# Mutating an antibody against a DUF305 protein

The target is a DUF305 domain-containing protein from Comamonadaceae, possibly a single domain of it. The site combines a partly hydrophobic helical surface, an adjoining loop and a stretch near the C-terminus.

Target sequence: MSGAGMDMKGMDMKGMMKDNNDKMSSMQMTGNVDVDFAMMMRIHHLGAIDMAQAELKDGKAPEMRKMAQNIIAAQKKEIAQLDKFLAKNGHPVDKMSK

Starting antibody Fv: VH: QVQLQESGPGLVKPSETLSLTCTVSGFVISESSWHWVRQAPGKGLEWLGVIQFSVLAVYNTPFTSRLTISVDTSKNQFSLKLSSVTAADTAVYYCARPSGYSLDHWGQGTLVTVSS VL: EIVLTQSPDFQSVTPKEKVTITCRASQSVSNYLHWYQQKPDQSPKLLIKHASTLESGIPSRFSGSGSGTDFTLTINSLEAEDAATYYCQNGQLLPSTFGQGTKLEIK

Co-folded model of the target and the binder:
């Protein structure tokens, strides 16, 4: 697979950065600093988790793989905290059963 | 290619709940924001609300008591419910996705008529 | 709420002429002002984002300018296919708002 026209299966680090920037530009600010911070940090953490998962898929250095595992665990916890805040301090969304 | 398609009943009785679904293909629904916009016949565009990343809904002020936007991630769909409708809610309803802070993807629109 | 007021509401125009449509915001939207074109029985289509950035695939006869509260959409050398209604939109803060629209018809 060439470096141009990368498909949905394999996304390199530059593609992940672009994807995260695109996600950032798909939200709009409410003007409430706390809500806006929570939304922005949530999107950032999702991008960091994607990068860490790519490290676990293709990375070989044990210390970087360990760091990626720690990042995933810590940032998932923070996303849960951000989601609790958003549920309290915004209009919570009715989620359908999965 | 991201595609959005509205669906739902075209006729709703006054005082009942208008319910629409937007089916999304080509993008994971929890990884973006999704808007509802409507247009009454012969009138301009009216922004109704947004669901951002499946976690935050923001509604236009006149609709905060009547409007609910919900998400079904298993079907890659988001939905609109507008309660206590009147003839004033007769409109074409669009779903839309933002990119670059602007609405660059729109559904085809679906007309909902509120009539007794 | 940010109110967007467009001018004019309606304009009958001759092909090949320059057309100017304005949008005034009740408070600053910085450069987060977007323009849409809607042809009869069609969904709106994004023309210009961030006041002046032309969307991919839009003819270069369209341009936008302004920042803050005063914005302009310009069509240089109007084509018959440009007969449509044009809307500006506040993209800075939620809740979002649209201008009331400007309808262009060809003479």
């Amino acid at each position: 697979m060439s470096g141009a026209g990368m498909d949905m299966k394999g996304m390199d680090m530059k593609g992940m950065m672009k994807d995260n920037n695109d996600k950032m530009s798909s939200m709009q600010m409410t003007g409430n600093v706390d809500v806006d911070f929570a939304m922005m940090m949530r999107i950032h953490h999702l991008g960091a988790i994607d990068m860490a998962q790519a490290e676990l898929k293709d990375g070989k250095a044990p210390e970087m793989r360990k760091m990626a595992q720690n990042i995933i665990a810590a940032q998932k916890k923070e996303i849960a905290q951000l989601d609790k805040f958003l549920a309290k301090n915004g209009h919570p969304v009715d989620k359908m059963s999965k | 290619q991201v595609q959005l398609q509205e669906s739902g009943p075209g006729l709703v009785k006054p005082s009942e709940t208008l319910s629409l679904t937007c089916t999304v293909s080509g993008f994971v629904i929890s990884e973006s924001s999704w808007h509802w916009v409507r247009q009454a016949p012969g009138k301009g565009l009216e922004w109704l609300g947004v669901i951002q990343f499946s976690v935050l809904a923001v509604y236009n002020t006149p609709f905060t008591s009547r409007l609910t936007i919900s998400v079904d991630t298993s079907k890659n769909q988001f939905s609109l419910k507008l309660s206590s409708v009147t003839a004033a809610d007769t409109a074409v309803y669009y779903c839309a996705r933002p990119s670059g802070y602007s609405l660059d993807h729109w559904g085809q629109g679906t007309l909902v008529t509120v009539s007794s | 709420e940010i109110v967007l007021t467009q001018s004019p509401d309606f304009q009958s125009v001759t092909p090949k002429e320059k057309v100017t449509i304005t949008c005034r915001a009740s408070q600053s939207v910085s450069n987060y002002l977007h323009w849409y074109q809607q042809k009869p029985d069609q969904s709106p289509k994004l023309l210009i984002k961030h006041a002046s950035t032309l969307e991919s695939g839009i003819p270069s006869r369209f341009s936008g300018s302004g920042s803050g509260t005063d914005f302009t959409l310009t069509i240089n050398s109007l084509e018959a296919e440009d007969a449509a209604t044009y809307y500006c939109q506040n993209g800075q803060l939620l809740p979002s708002t649209f201008g009331q629209g400007t309808k262009l018809e060809i003479k």

Numbering is sequential along each chain. The structures are modeled, so every effect on binding is a prediction rather than a measurement. Each round is compared with the current lead, initially the starting Fv.

## Heavy-chain A57P and Y101Q

Heavy-chain A57 shares a backbone hydrogen bond with target H91, and Y101 bonds to target S25 and Q28. Is binding lower or higher after A57P and Y101Q?

Neither; it is predicted to be essentially the same, and the lead stands. Proline, lacking a backbone NH, touches H91 without the bond, while glutamine still reaches S25 and Q28, perhaps explaining the tolerance.

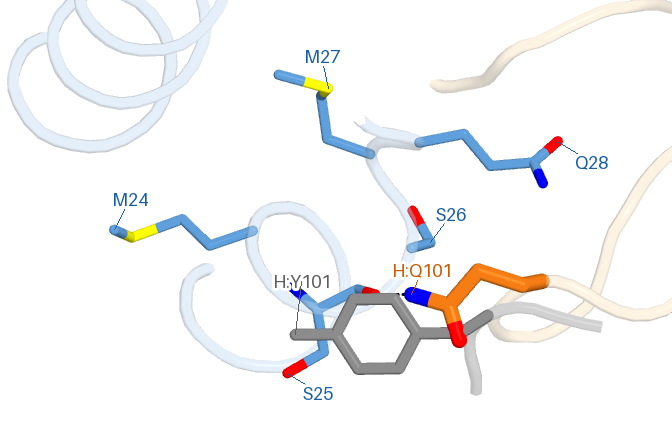
Heavy-chain Y101Q, with the old side chain gray, the new one orange and target M24 through Q28 blue. The close-ups each come from a single predicted structure, whose polar contacts are dashed; some don't hold up in repeat predictions, and the text doesn't count them.

## Heavy-chain Q52W

Heavy-chain Q52 lies against target M27 and hydrogen-bonds to the backbone of target Q28. Before Q52W goes on an order sheet, does it hurt binding?

Yes, predicted binding suffers. The variant cannot be placed reliably; tryptophan may be too bulky to replace glutamine's hydrogen-bonding amide.

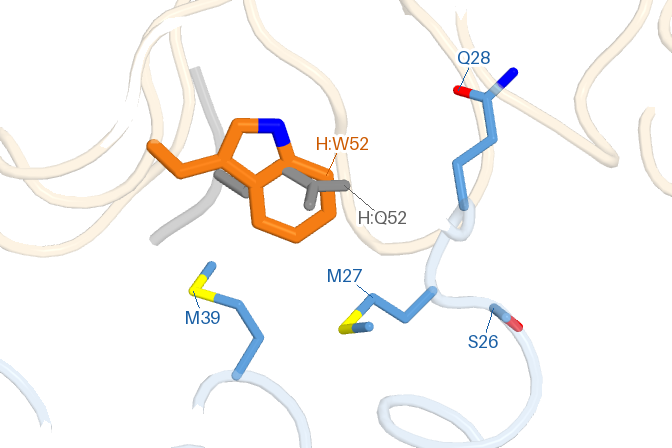
Heavy-chain Q52W with target S26, M27, Q28 and M39.

## Heavy-chain F53V

Heavy-chain F53, in CDR-H2, rests against target K23, M39 and I43. Does F53V make the association less stable?

Yes, the modeled association is less stable. No dependable arrangement emerges, but valine is probably too short to span this helical patch.

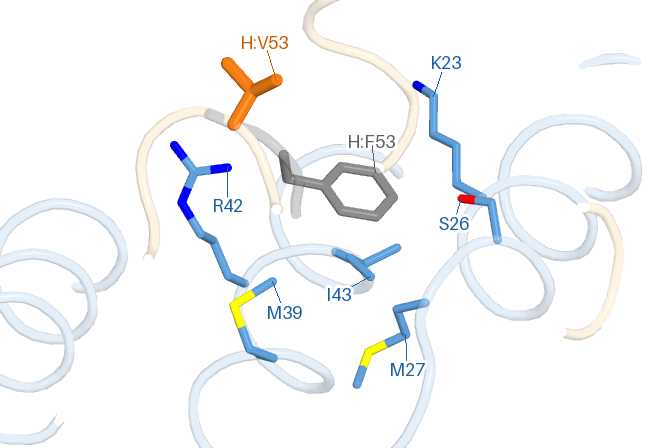
Heavy-chain F53V laid onto the lead's pose, with target K23, M39 and I43.

## Heavy-chain F53K

Now lysine replaces that ring beside target K23, M39 and I43. Does F53K reduce affinity?

Yes, it reduces predicted affinity. The binding geometry is again uncertain, though a positive charge likely suits neither the hydrophobic patch nor nearby target K23 and R42.

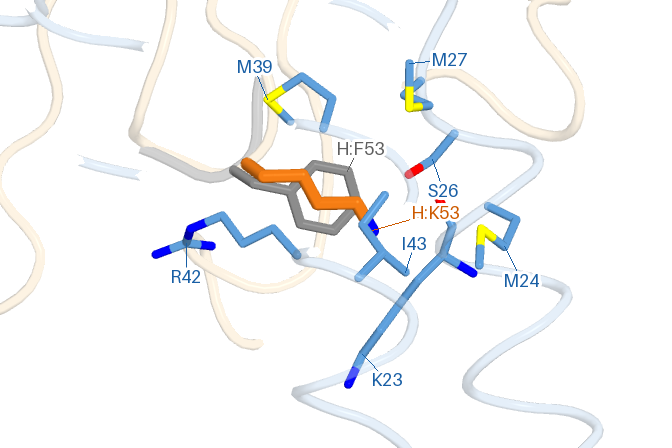
Heavy-chain F53K laid onto the lead's pose, with target K23, M39, R42 and I43.

## Heavy-chain P98F

Heavy-chain P98, in CDR-H3, touches only target S26. Is binding lower or higher after P98F?

Far higher, by prediction, and this variant becomes the current lead. Phenylalanine covers target S26, M27 and Q28. The antibody shifts, and heavy-chain S99 and G100 form new hydrogen bonds with target S26 and S25, respectively. The ring probably fills space that proline leaves open.

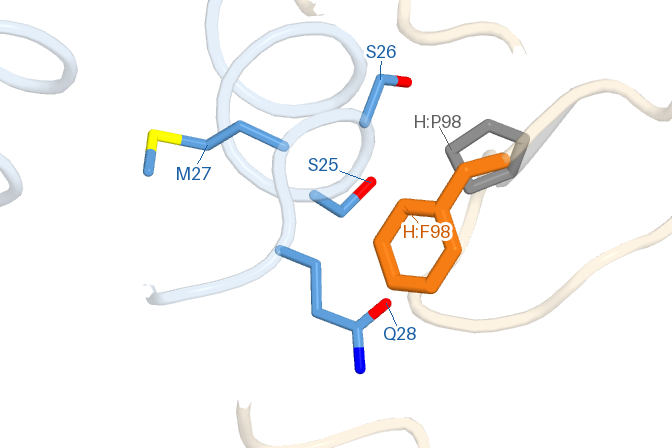
Heavy-chain P98F with target S25 through Q28.

## Heavy-chain L56W

Heavy-chain L56 nestles among target V35, M39 and G90. Would L56W hurt binding?

Yes, predicted binding suffers badly. Tryptophan reaches target M39, R42, L86 and H91, but the antibody moves: heavy-chain F53 loses M39, and V55 loses M39 and R42. The large ring seems to displace its neighbors.

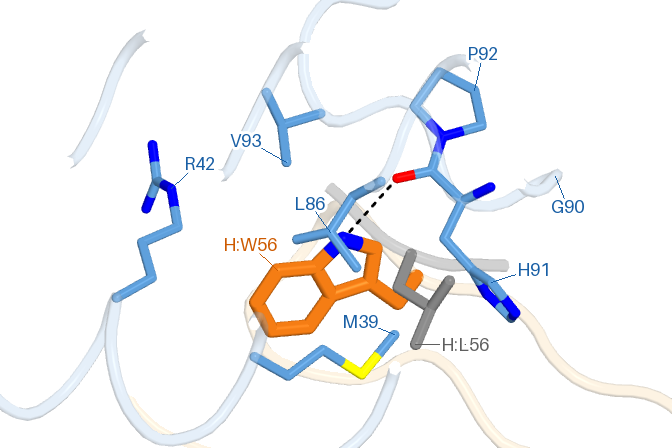
Heavy-chain L56W with target M39, R42, L86 and H91.

## Heavy-chain E31K

Heavy-chain E31, in CDR-H1, forms a salt bridge with target K23. Does E31K destabilize the association?

Yes, the association is computed to be less stable. Lysine pairs with target D19 instead, and the shifted antibody loses contacts with target S26 and M27. Repulsion from K23 may drive the move.

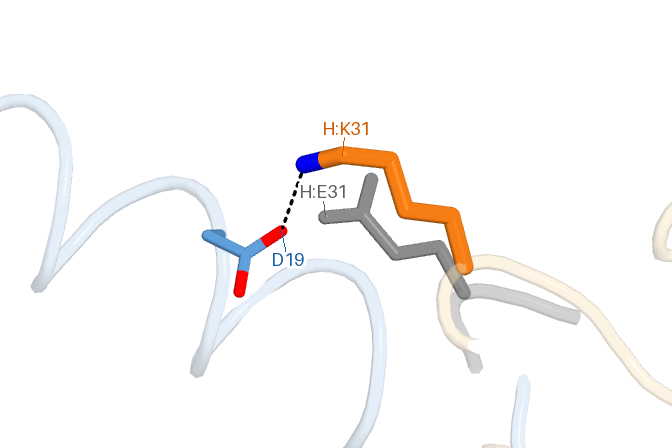
Heavy-chain E31K with target D19, the old binder laid onto the new pose.

## Heavy-chain G26A

Heavy-chain G26, in CDR-H1, makes no lasting contact with the target. Does G26A reduce affinity?

Yes, expected affinity falls. Alanine makes none either, yet the antibody shifts and heavy-chain Q52 and F98 lose target M27. The effect looks indirect, perhaps through a loop shape that favors glycine.

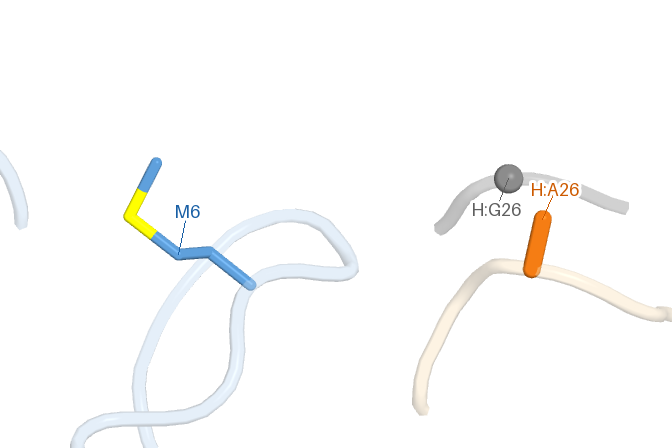
Heavy-chain G26A with target M6.

## Heavy-chain V28S and light-chain G91S

Heavy-chain V28 has no consistent target partner, while the backbone of light-chain G91 hydrogen-bonds to target Q28. Is binding lower or higher after V28S and G91S?

Neither; the prediction is about the same, and neither mutation is kept. Heavy-chain S28 remains unengaged. Light-chain positions 90 and 91 lose their bonds to Q28, possibly offset by heavy-chain Y59 meeting target H91.

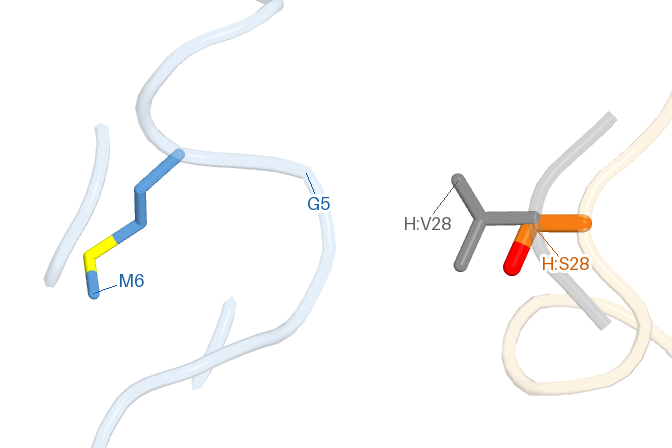
Heavy-chain V28S with target G5 and M6.

## Heavy-chain V55L

Heavy-chain V55, in CDR-H2, sits against target M39 and R42. Before anyone orders V55L, does it hurt binding?

Yes, predicted binding drops sharply. No reliable placement is available to explain why, though the longer leucine may crowd the target helix.

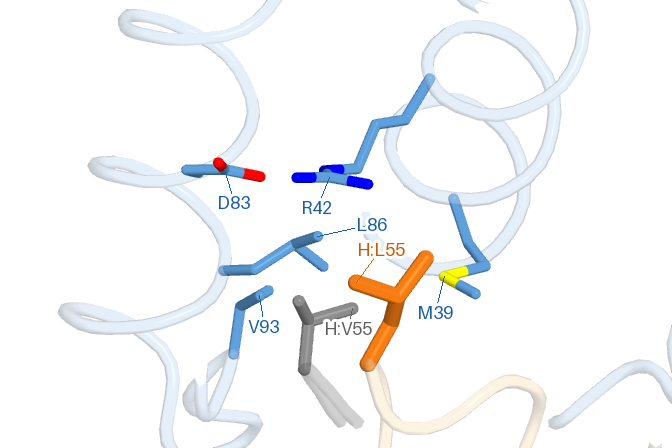
Heavy-chain V55L with target M39, R42, D83 and L86.

## Heavy-chain F98V and light-chain L94S

Heavy-chain F98 covers target S26 through Q28; light-chain L94 touches target Q28 and T30 and bonds to M29's backbone. Do F98V and L94S make the association less stable?

Yes, modeled stability declines. In the shifted complex, valine touches only S26, and serine keeps Q28 and a bond to M29 but loses T30. Reduced packing is the likely cause, though neither mutation can be blamed alone.

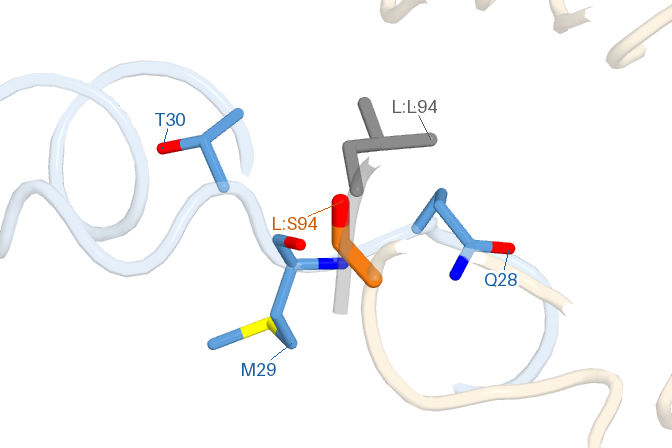
Light-chain L94S with target Q28, M29 and T30.

## Light-chain L93I

Light-chain L93, in CDR-L3, leans on target M29, and its backbone bonds to target Q28. Does L93I reduce affinity?

No, predicted affinity stays about level, and the lead keeps leucine. Isoleucine preserves both interactions and also reaches target T30 and G31. Either hydrophobic shape apparently serves.

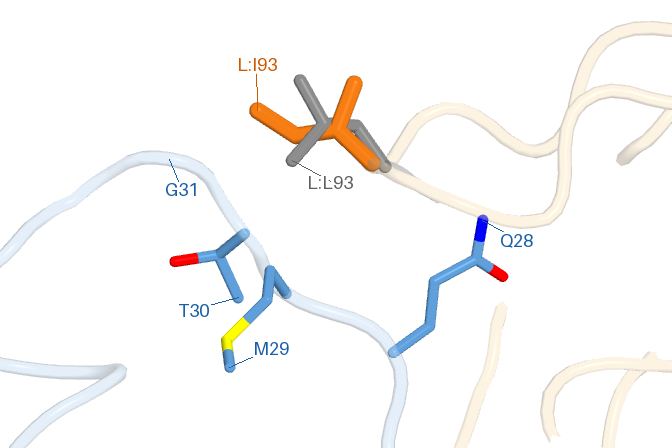
Light-chain L93I with target Q28 through G31.

## Heavy-chain F53L

In the current lead, heavy-chain F53 spans target K23, S26, M27, M39 and I43. Is binding lower or higher after F53L?

Lower, according to the prediction. Leucine retains only M39 and I43. Together with the valine and lysine results, this suggests that the ring's breadth matters as well as its hydrophobicity.

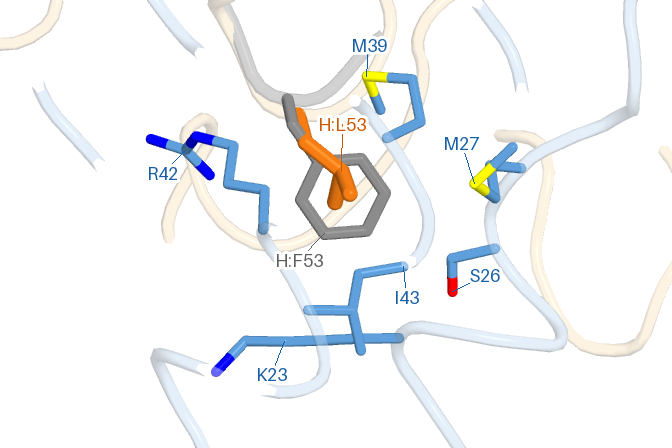
Heavy-chain F53L with target K23, S26, M27, M39 and I43.

## Light-chain L93S

Serine now replaces the light-chain leucine that contacts target M29 and bonds to target Q28. Would L93S hurt binding?

Yes, computed binding suffers greatly. Serine only grazes Q28, the antibody shifts, and light-chain N90 loses its own bond to Q28. Since isoleucine is tolerated, hydrophobic bulk against M29 probably anchors this loop.

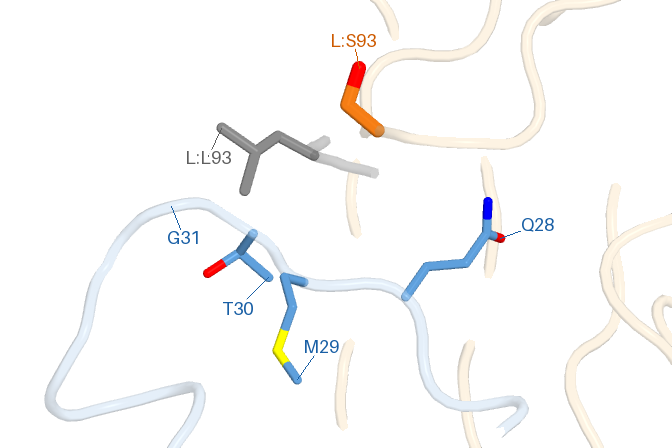
Light-chain L93S with target Q28 through G31.

## Light-chain S96L

Light-chain S96, in CDR-L3, just brushes target Q28. Does S96L make the complex less stable?

Yes, it is predicted to be less stable. Leucine gains no real contact, while the antibody shifts and the heavy chain loses contacts with target S25, M27 and V35. The added bulk may disturb neighboring loops.

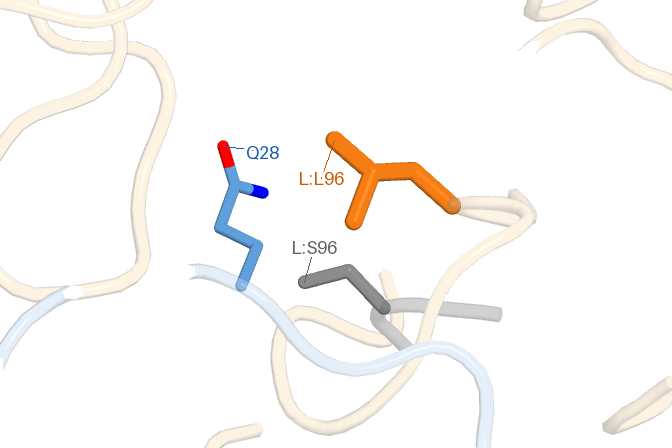
Light-chain S96L with target Q28.

## Heavy-chain V28Y

Heavy-chain V28, in CDR-H1, still lacks a regular partner on the target. Does V28Y reduce affinity?

No, it raises predicted affinity and joins the current lead. Tyrosine meets target M6, and heavy-chain S54 and A57 gain backbone hydrogen bonds to target K95 and H91, respectively. The ring plausibly bridges a gap that valine and serine cannot.

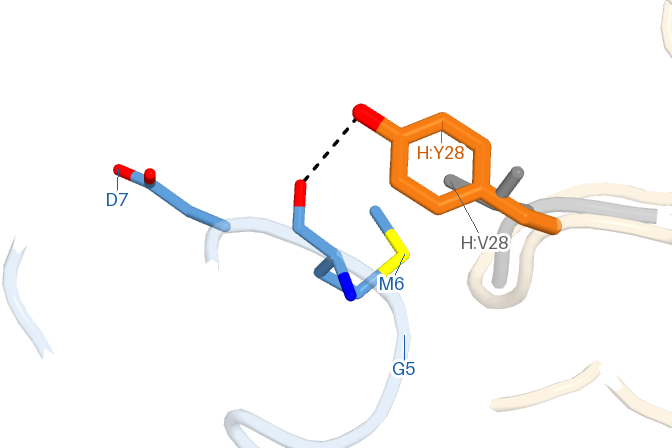
Heavy-chain V28Y with target G5, M6 and D7.

## Heavy-chain V58L

Heavy-chain V58, in CDR-H2, only skims target T30 and H91. Is binding lower or higher after V58L?

Far lower, as modeled. Leucine presses against T30, but heavy-chain Q52 loses target M27, and heavy-chain Y59 loses its bond to H91 and its contact with target P92. Leucine's shape may unsettle the surrounding strand.

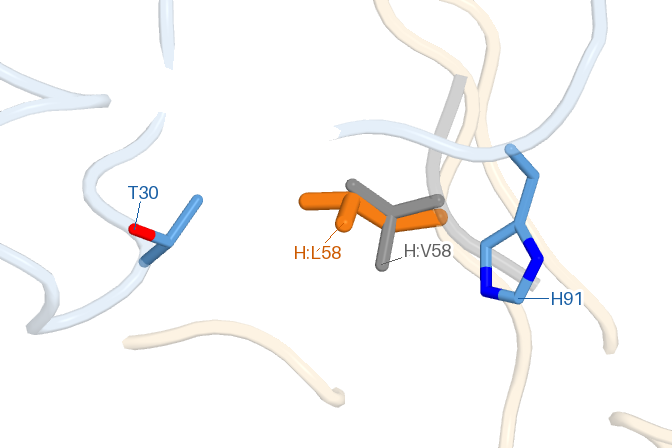
Heavy-chain V58L with target T30 and H91.

## Heavy-chain V58I and light-chain Q92K

Heavy-chain V58 lightly touches target T30 and H91, as light-chain Q92 does target Q28 and M29. Before V58I and Q92K are ordered, do they hurt binding?

No, they are predicted to help, and both are kept. Isoleucine settles against T30, lysine stays marginal, and heavy-chain T68 gains contact with target D94. Unlike leucine, isoleucine retains valine's beta branch, which may suit the strand, but neither mutation is tested alone.

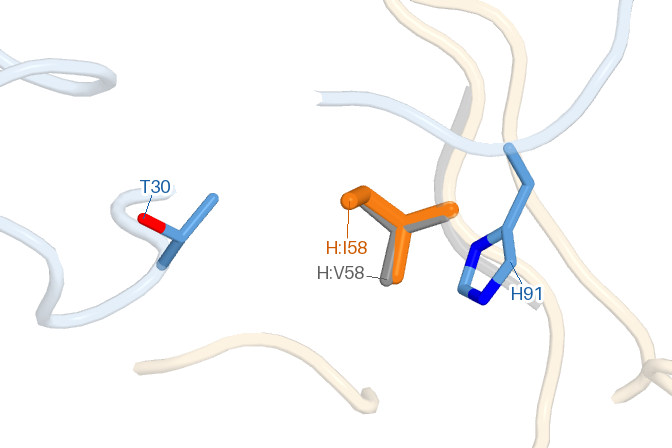
Heavy-chain V58I with target T30 and H91.

## Heavy-chain V28Y, V58I and P98F with light-chain Q92K

The best design overall carries these four mutations and is predicted to bind far better than the start.

Final sequence: VH: QVQLQESGPGLVKPSETLSLTCTVSGFYISESSWHWVRQAPGKGLEWLGVIQFSVLAIYNTPFTSRLTISVDTSKNQFSLKLSSVTAADTAVYYCARFSGYSLDHWGQGTLVTVSS VL: EIVLTQSPDFQSVTPKEKVTITCRASQSVSNYLHWYQQKPDQSPKLLIKHASTLESGIPSRFSGSGSGTDFTLTINSLEAEDAATYYCQNGKLLPSTFGQGTKLEIK

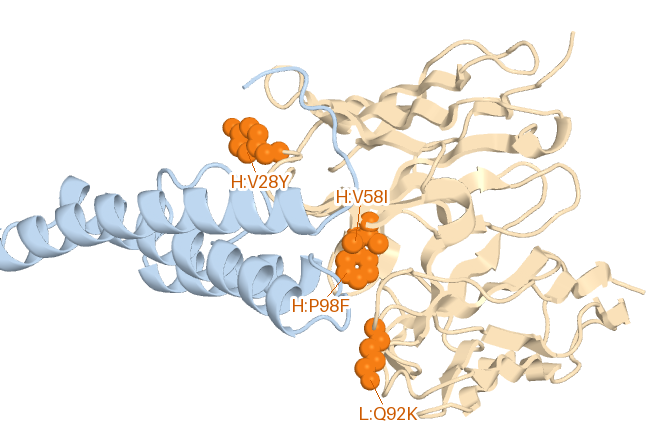
The final complex, with the target pale blue, the binder pale orange and side chains that differ from the start as orange spheres.

## What this target wants from a binder

The predictions favor aromatic rings at heavy-chain 53, over target M39 and I43; at heavy-chain 98, along target S26 through Q28; and at heavy-chain 28, toward the target's N-terminus. They also favor leucine or isoleucine at light-chain 93, against target M29.

Polar contacts complete the modeled interface. Heavy-chain E31 pairs with target K23, heavy-chain Q52 bonds to the backbone of target Q28, and the antibody's backbone bonds to target S25, Q28, M29 and the stretch from H91 to M96.

Size is best kept moderate at heavy-chain 55 (valine), 56 (leucine) and 58 (valine, or isoleucine as tested with light-chain Q92K). The predictions disfavor extra bulk at heavy-chain 26, 52, 55 and 56 or light-chain 96, leucine at heavy-chain 58, lysine at heavy-chain 31 or 53, and smaller side chains at heavy-chain 53 or light-chain 93.